# Fitting an antibody to a bacterial universal stress protein

This site on a bacterial universal stress protein mixes charged side chains with nonpolar patches, spread over helices and loops. An antibody has to cover the oily parts without stranding a charge away from water or a partner.

The target sequence: MKLLVAVDLSDSTEIIVKKVEEIAKPLSAKVWIIHNAVPEPDVLEFKADPQAAREALAKKFHQEHRQIQEIAERMRTAGLDTTALLVHGPTVETILEEVEKLEVDMIVVGTHGRSAVYQLIMGSVSEGILHKSQCPVLVIPTRDAC

The starting antibody variable domains: VH: QVQLVQSGAEVKKPGSSVKVSCKASGGTFSLYSFSWVRQAPGQGLEWMGSIDPFSGTTNYAQKFQGRVTITADESTSTAYMELSSLRSEDTAVYYCARGVDYILAHWGQGTLVTVSS VL: DIQMTQSPSSVSASVGDRVTITCRASQGISIVLNWYQQKPGKAPKLLIYAADILYSGVPSRFSGSGSGTDFTLTISSLQPEDFATYYCQQGYSKPTFGQGTKVEIK

Here is the predicted structure of the unmutated complex.
Amino acid sequence: MKLLVAVDLSDSTEIIVKKVEEIAKPLSAKVWIIHNAVPEPDVLEFKADPQAAREALAKKFHQEHRQIQEIAERMRTAGLDTTALLVHGPTVETILEEVEKLEVDMIVVGTHGRSAVYQLIMGSVSEGILHKSQCPVLVIPTRDAC
Amino acid sequence: QVQLVQSGAEVKKPGSSVKVSCKASGGTFSLYSFSWVRQAPGQGLEWMGSIDPFSGTTNYAQKFQGRVTITADESTSTAYMELSSLRSEDTAVYYCARGVDYILAHWGQGTLVTVSS
Amino acid sequence: DIQMTQSPSSVSASVGDRVTITCRASQGISIVLNWYQQKPGKAPKLLIYAADILYSGVPSRFSGSGSGTDFTLTISSLQPEDFATYYCQQGYSKPTFGQGTKVEIK
Repeated sequence: MKLLVAVDLSDSTEIIVKKVEEIAKPLSAKVWIIHNAVPEPDVLEFKADPQAAREALAKKFHQEHRQIQEIAERMRTAGLDTTALLVHGPTVETILEEVEKLEVDMIVVGTHGRSAVYQLIMGSVSEGILHKSQCPVLVIPTRDAC
Repeated sequence: QVQLVQSGAEVKKPGSSVKVSCKASGGTFSLYSFSWVRQAPGQGLEWMGSIDPFSGTTNYAQKFQGRVTITADESTSTAYMELSSLRSEDTAVYYCARGVDYILAHWGQGTLVTVSS
Repeated sequence: DIQMTQSPSSVSASVGDRVTITCRASQGISIVLNWYQQKPGKAPKLLIYAADILYSGVPSRFSGSGSGTDFTLTISSLQPEDFATYYCQQGYSKPTFGQGTKVEIK
């Protein structure tokens, strides 16, 4: 059983990871934790000092890489075969591309991500995956305990 | 899947111009920079320039300043590179590449441009 | 412009060998350094970005290190598919590539 777990490294990430740890053990599942590193859309800072902005972006990638590797190591310590993936590109398309490449059996997403908007029931990435996925999608509520 | 498909090979005379296209599929066109990189036969990689499709801002290698023009058309998800005043040493494979800033994660198949008299 | 100098220019190695390629920048570039693999007749492939982060799908036998001016790409146990040319590229300012390192079968 192969699970691909999409995380955005926000506060909701812990909720998703905890639930996956509970589910993956009974399934004897191999787990991939994937985060799509999308740059922040502040184009004006690149214009003012582009070299400093590039250094800051590279350091942000290092921090996000460290975070996702730490999550994977925690899950390995809990006895799960886990691989961390930091990817670039259009979020929904890139995730679905990895699902196909890895022959994933199930995708795990939260209801909301980093940019959860009060008016939305589900984040745009999770909605896009649900619409286009050809394999089962497990959706984990990330607002409150049910 | 993110794909970059370039226009076909071209044979040009010295002094003319060439315009190579790079059509992107998948994802948000304006989020990622497009870069043009060339490789002369038996040689290494040489960055020519890049465009940020969101702002339209271009940046060119000093060597090509004044001869290269890089543009992007969001409505067709296509980036272009035009190189003018062609010389025989401009014979090369021309690649487009796309990614976050100068991290060239996705590459087109390359376009051979041959400049001969 | 920032010049990137790779060494060696070529490596003759056997399957299973540890291969190390170095890259030196003419000025400090922090960690803004990428590595690419290119096989004959093919477009380059991104291996490593931000000095040491493996791109998706890149085997764990590849690793990167360094900051400032001195950077290293290491292949811990060379495989048949690793015979290729490798390029470093700084992205700190106007991008520039190293001249390449060809890894050949011994």

All structures and outcomes here are a structural model's predictions, unverified by experiment. Numbering is sequential along each chain, and "heavy" and "light" mark antibody residues. Each variant is compared with the parent sequence, the best design so far.

## Heavy L to I at position 31, Y to F at position 32

Heavy L31 grazes target V38, while heavy Y32 rests on target G89 and P90. Here's what the pair does: it sharply lowers predicted affinity. The model cannot place the antibody reliably, so no contacts explain why such conservative replacements cost so much.

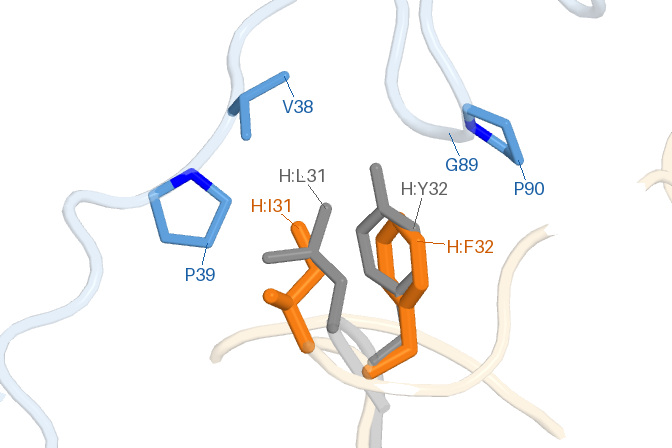
Heavy I31 and F32 overlaid on the parent's pose near target V38, G89 and P90, with old side chains gray, new ones orange and target residues blue. These views use one predicted model apiece and draw its polar contacts as dashes; the text goes by what most predictions agree on, which may be fewer bonds.

## Light I to P at position 31, Y to F at position 49, Y to K at position 55

Light I31 touches target A58, K59 and H62. Light Y49 lies against target F61 and hydrogen-bonds to target H88, which light Y55 brushes. There is reason to expect much weaker binding. No dependable complex emerges; proline may distort its loop, though it is only one suspect.

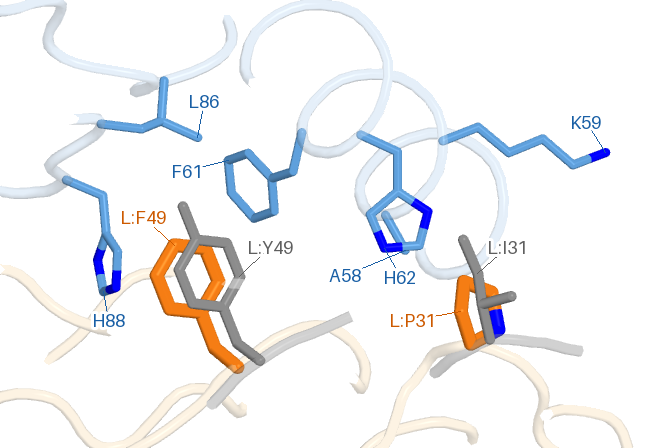
Light P31 and F49 near target A58, F61, H62 and H88.

## Heavy D to F at position 101; light I to Y at position 31, G to S at position 91

Heavy D101 forms a salt bridge with target R54, which light G91 skims, and light I31 sits on the same helix. In simulations, this variant binds far less favorably than the parent sequence. Its placement is uncertain, plausibly because phenylalanine cannot balance arginine's charge.

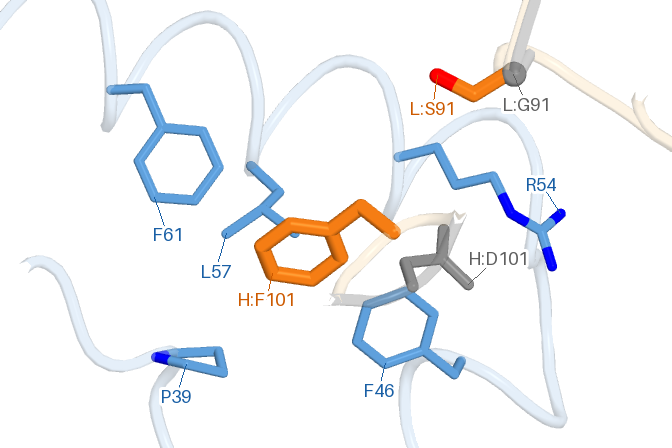
Heavy F101 and light S91 overlaid on the parent's pose near target F46, R54 and L57.

## Heavy F to I at position 34, D to Y at position 101; light S to D at position 30

Heavy F34 has no lasting target contact, heavy D101 pairs with target R54, and light S30 hydrogen-bonds to target E55. The antibody bearing these replacements is predicted to underperform badly. It finds no clear binding position, perhaps because a salt bridge disappears while one acid lands beside another.

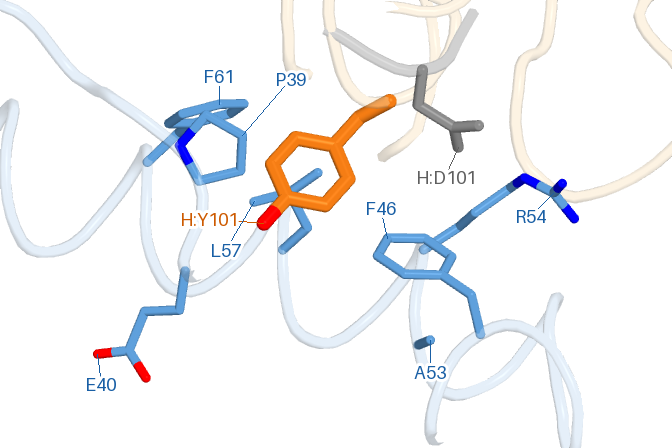
Heavy Y101 overlaid on the parent's pose near target F46, R54 and L57.

## Light S to N at position 30, A to G at position 50

Light S30 bonds to target E55, while light A50 touches target A58 and bonds through its backbone to target H62. So here's the deal: modelled binding is far worse. The complex is unresolved, although glycine could sacrifice packing and loosen the loop.

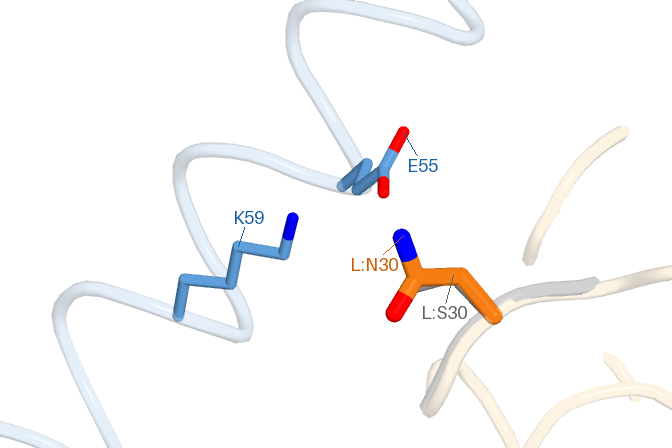
Light N30 overlaid on the parent's pose near target E55 and K59.

## Light I to F at position 53, S to I at position 56

Light I53 nestles among target F61, H62 and H65, and light S56 hydrogen-bonds to target E98. For predicted binding, the pair is very harmful. No convincing arrangement appears; the ring may crowd the helix, and isoleucine lacks serine's bonding hydroxyl.

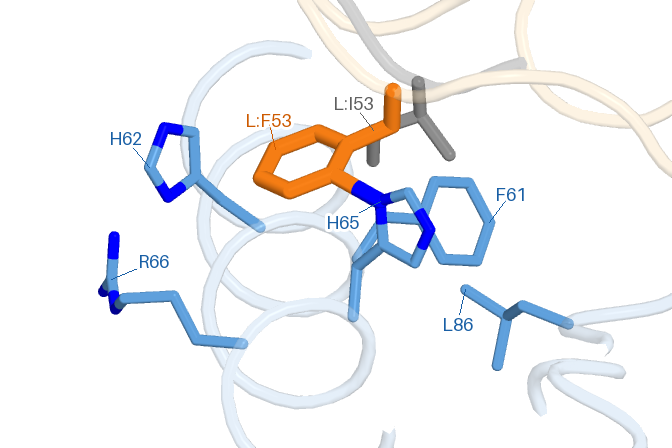
Light F53 near target F61, H62 and H65.

## Heavy L to W at position 31, D to R at position 52

Heavy L31 only just reaches target V38, and heavy D52 has no regular target partner. These replacements raise predicted affinity, and both enter the parent sequence.

Heavy W31 spreads across target P39, E40, P41, G89 and P90. Heavy R52 forms a salt bridge with target E45, despite lying near the positive target R54. Broad rings suit proline surfaces, so added packing and charge pairing may both contribute.

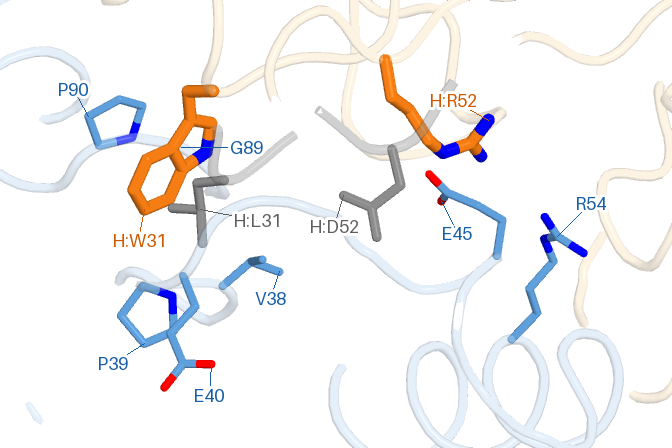
Heavy W31 and R52 near target P39, E45, R54 and P90.

## Heavy Y to W at position 102, A to S at position 105; light Y to L at position 92

Heavy Y102 leans on target R54, light Y92 meets target Q51, and heavy A105 makes no consistent contact. There is reason to expect stronger binding, and all three replacements carry forward.

Heavy W102 covers target R54, L57, A58 and F61, suggesting that the larger ring fills this helix face better. Light L92 keeps target Q51 and adds a backbone hydrogen bond to target R54. Heavy S105 remains unengaged, while heavy H106 gains a bond to target E97.

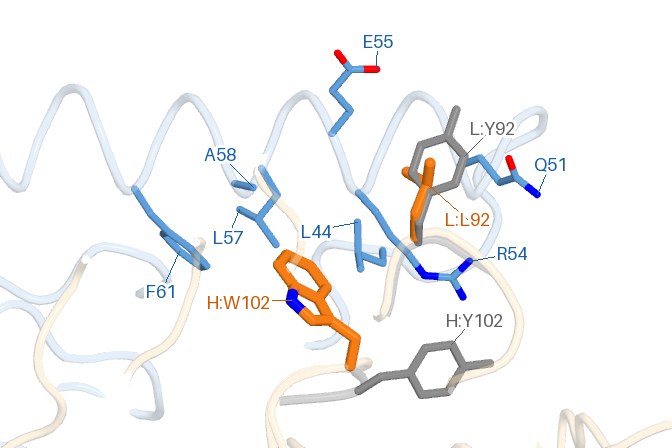
Heavy W102 and light L92 near target Q51, R54, L57 and F61.

## Heavy T to R at position 28, R to H at position 52; light Y to S at position 55

Heavy T28 hydrogen-bonds to target E93, heavy R52 now rests on target L44 and E45, and light Y55 grazes target K101. In simulations, this variant binds about as favorably as the parent sequence, which stays.

The bonds to target E93 vanish, heavy H52 meets target V43, and light S55 loses touch. Heavy S55 also releases target E45. Removing repulsion near target R54 might offset these losses.

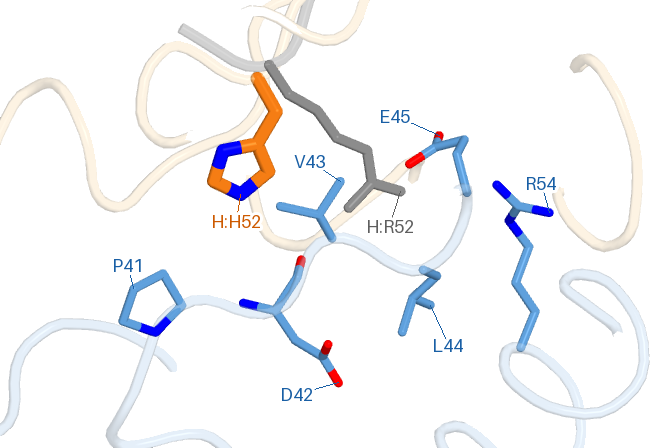
Heavy H52 near target V43, L44, E45 and R54.

## Heavy S to G at position 55, I to D at position 103; light Y to A at position 49

Heavy S55 bonds to target E45 and touches F46. Heavy I103 and light Y49 both cover target F61, and the tyrosine also contacts target H88 and L86. This antibody is predicted to underperform the parent sequence.

Heavy D103 hydrogen-bonds to target H88, but heavy G55 and light A49 disengage. Uncovering the nonpolar target F61 probably costs more than that bond returns.

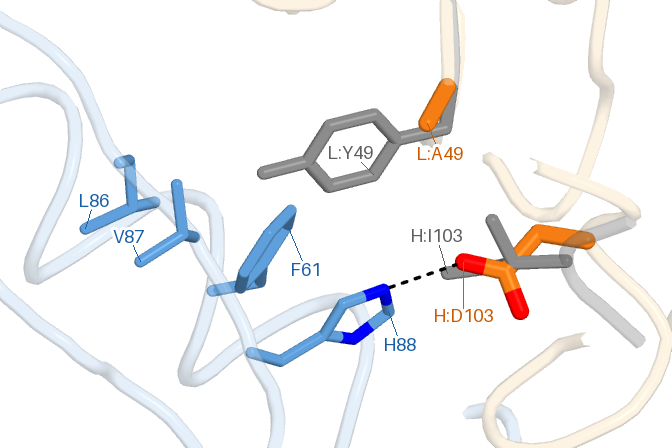
Light A49 and heavy D103 near target F61, L86 and H88.

## Heavy S to W at position 55; light V to T at position 32

Heavy S55 engages target E45 and F46, while light V32 skims target R54, E55 and A58. Here's the deal with this variant: computed binding is much worse.

Heavy W55 keeps target F46 but bonds to the backbone of target D42 instead of E45. Light T32 skims the same residues as before. These modest shifts do not explain so large a loss.

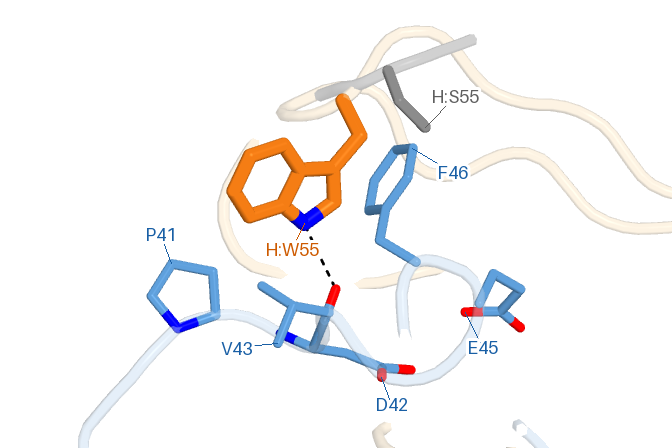
Heavy W55 near target D42, E45 and F46.

## Heavy W to D at position 102; light S to Q at position 30, L to K at position 92

Heavy W102 covers the helix around target L57, light S30 bonds to target E55, and light L92 contacts target Q51 and R54. For modelled binding, the combination is severely harmful. The antibody has no settled position, possibly because a small acid replaces a broad ring and lysine approaches target R54.

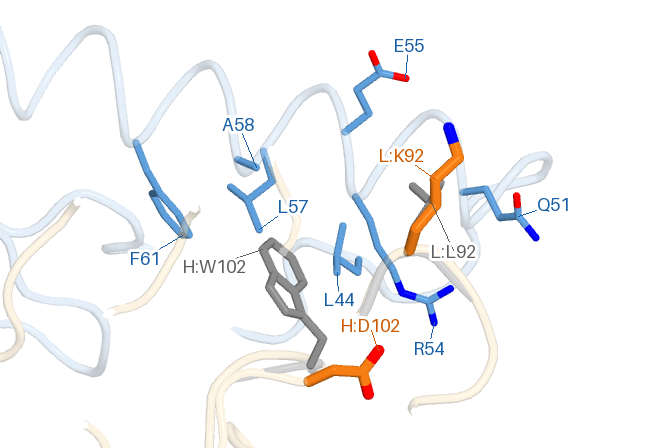
Heavy D102 and light K92 overlaid on the parent's pose near target Q51, R54 and L57.

## Heavy F to Q at position 54, S to R at position 55; light Y to E at position 49

Heavy F54 touches target D42, heavy S55 meets target E45 and F46, and light Y49 contacts target F61, L86 and H88. Together, the replacements raise predicted affinity and join the parent sequence.

Heavy R55 keeps target F46 and forms a salt bridge with E45, a plausible source of the gain. Heavy Q54 merely brushes target P41. Light E49 hydrogen-bonds to target H88, while new packing of heavy I103 on target H88 and light I53 on target L86 may compensate for the missing tyrosine.

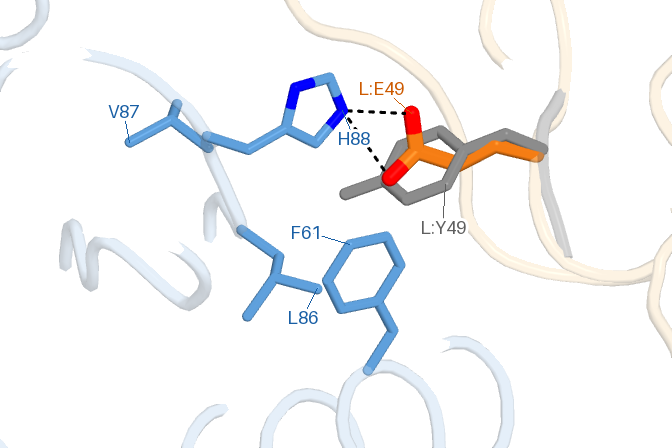
Light E49 near target F61, L86 and H88.

## Heavy W to L at position 31; light I to K at position 31, V to E at position 32

Heavy W31 spans the loops around target P41 and P90. Light I31 rests on target A58, K59 and H62, and light V32 grazes that helix near target E55. There is reason to expect far weaker binding. No reliable complex forms, perhaps because loop coverage shrinks and both new charges face like charges.

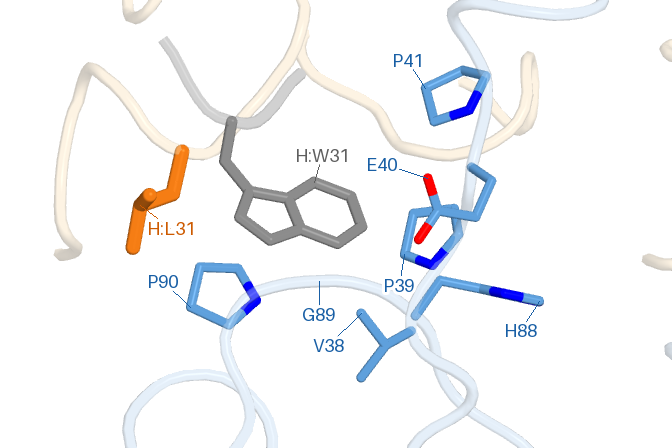
Heavy L31 near target V38, P41, G89 and P90.

## Light I to E at position 53, Y to W at position 55, L to F at position 92

Light I53 fits against target F61, H65 and L86, light Y55 brushes target K101, and light L92 contacts target Q51, R54 and E55. In simulations, this variant binds far less favorably. Its geometry is uncertain, but putting glutamate on a largely nonpolar patch is a likely liability.

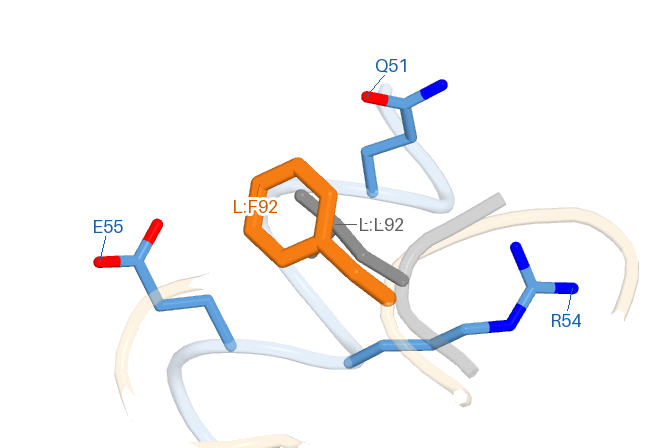
Light F92 overlaid on the parent's pose near target Q51, R54 and E55.

## What this target wants

The best design carries heavy W31, R52, Q54, R55, W102 and S105, plus light E49 and L92. It is predicted to bind far better than the start, with a confidently modelled interface.

Its sequence: VH: QVQLVQSGAEVKKPGSSVKVSCKASGGTFSWYSFSWVRQAPGQGLEWMGSIRPQRGTTNYAQKFQGRVTITADESTSTAYMELSSLRSEDTAVYYCARGVDWILSHWGQGTLVTVSS VL: DIQMTQSPSSVSASVGDRVTITCRASQGISIVLNWYQQKPGKAPKLLIEAADILYSGVPSRFSGSGSGTDFTLTISSLQPEDFATYYCQQGLSKPTFGQGTKVEIK

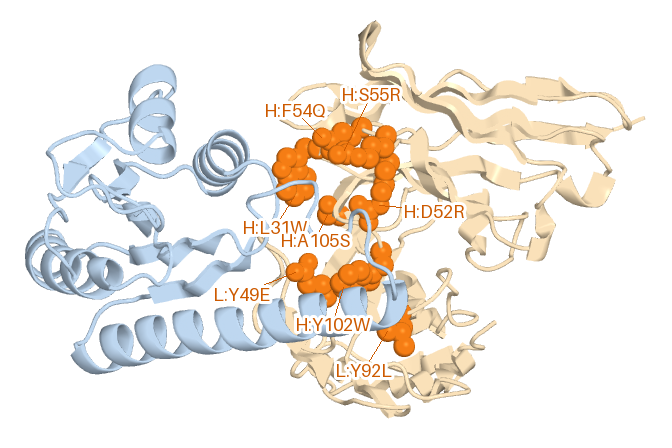
The final complex, with the target pale blue, the antibody pale orange and replaced side chains as orange spheres.

Every variant combines replacements, so individual preferences remain inferences. The predictions favor broad aromatic rings at heavy 31, over the target's proline-bearing loops, and at heavy 102, against its helix. They favor keeping branched nonpolar side chains at heavy 103, light 31 and light 53, around target A58, F61 and L86.

Around that packing, they favor an acid at heavy 101 for target R54 and arginine at heavy 55 for target E45, with more latitude at heavy 52. Hydrogen-bonding side chains at light 30, 49 and 56 suit target E55, H88 and E98, respectively. The predictions argue against shrinking the tryptophans, putting charges in place of those isoleucines, or giving up the salt bridge to target R54.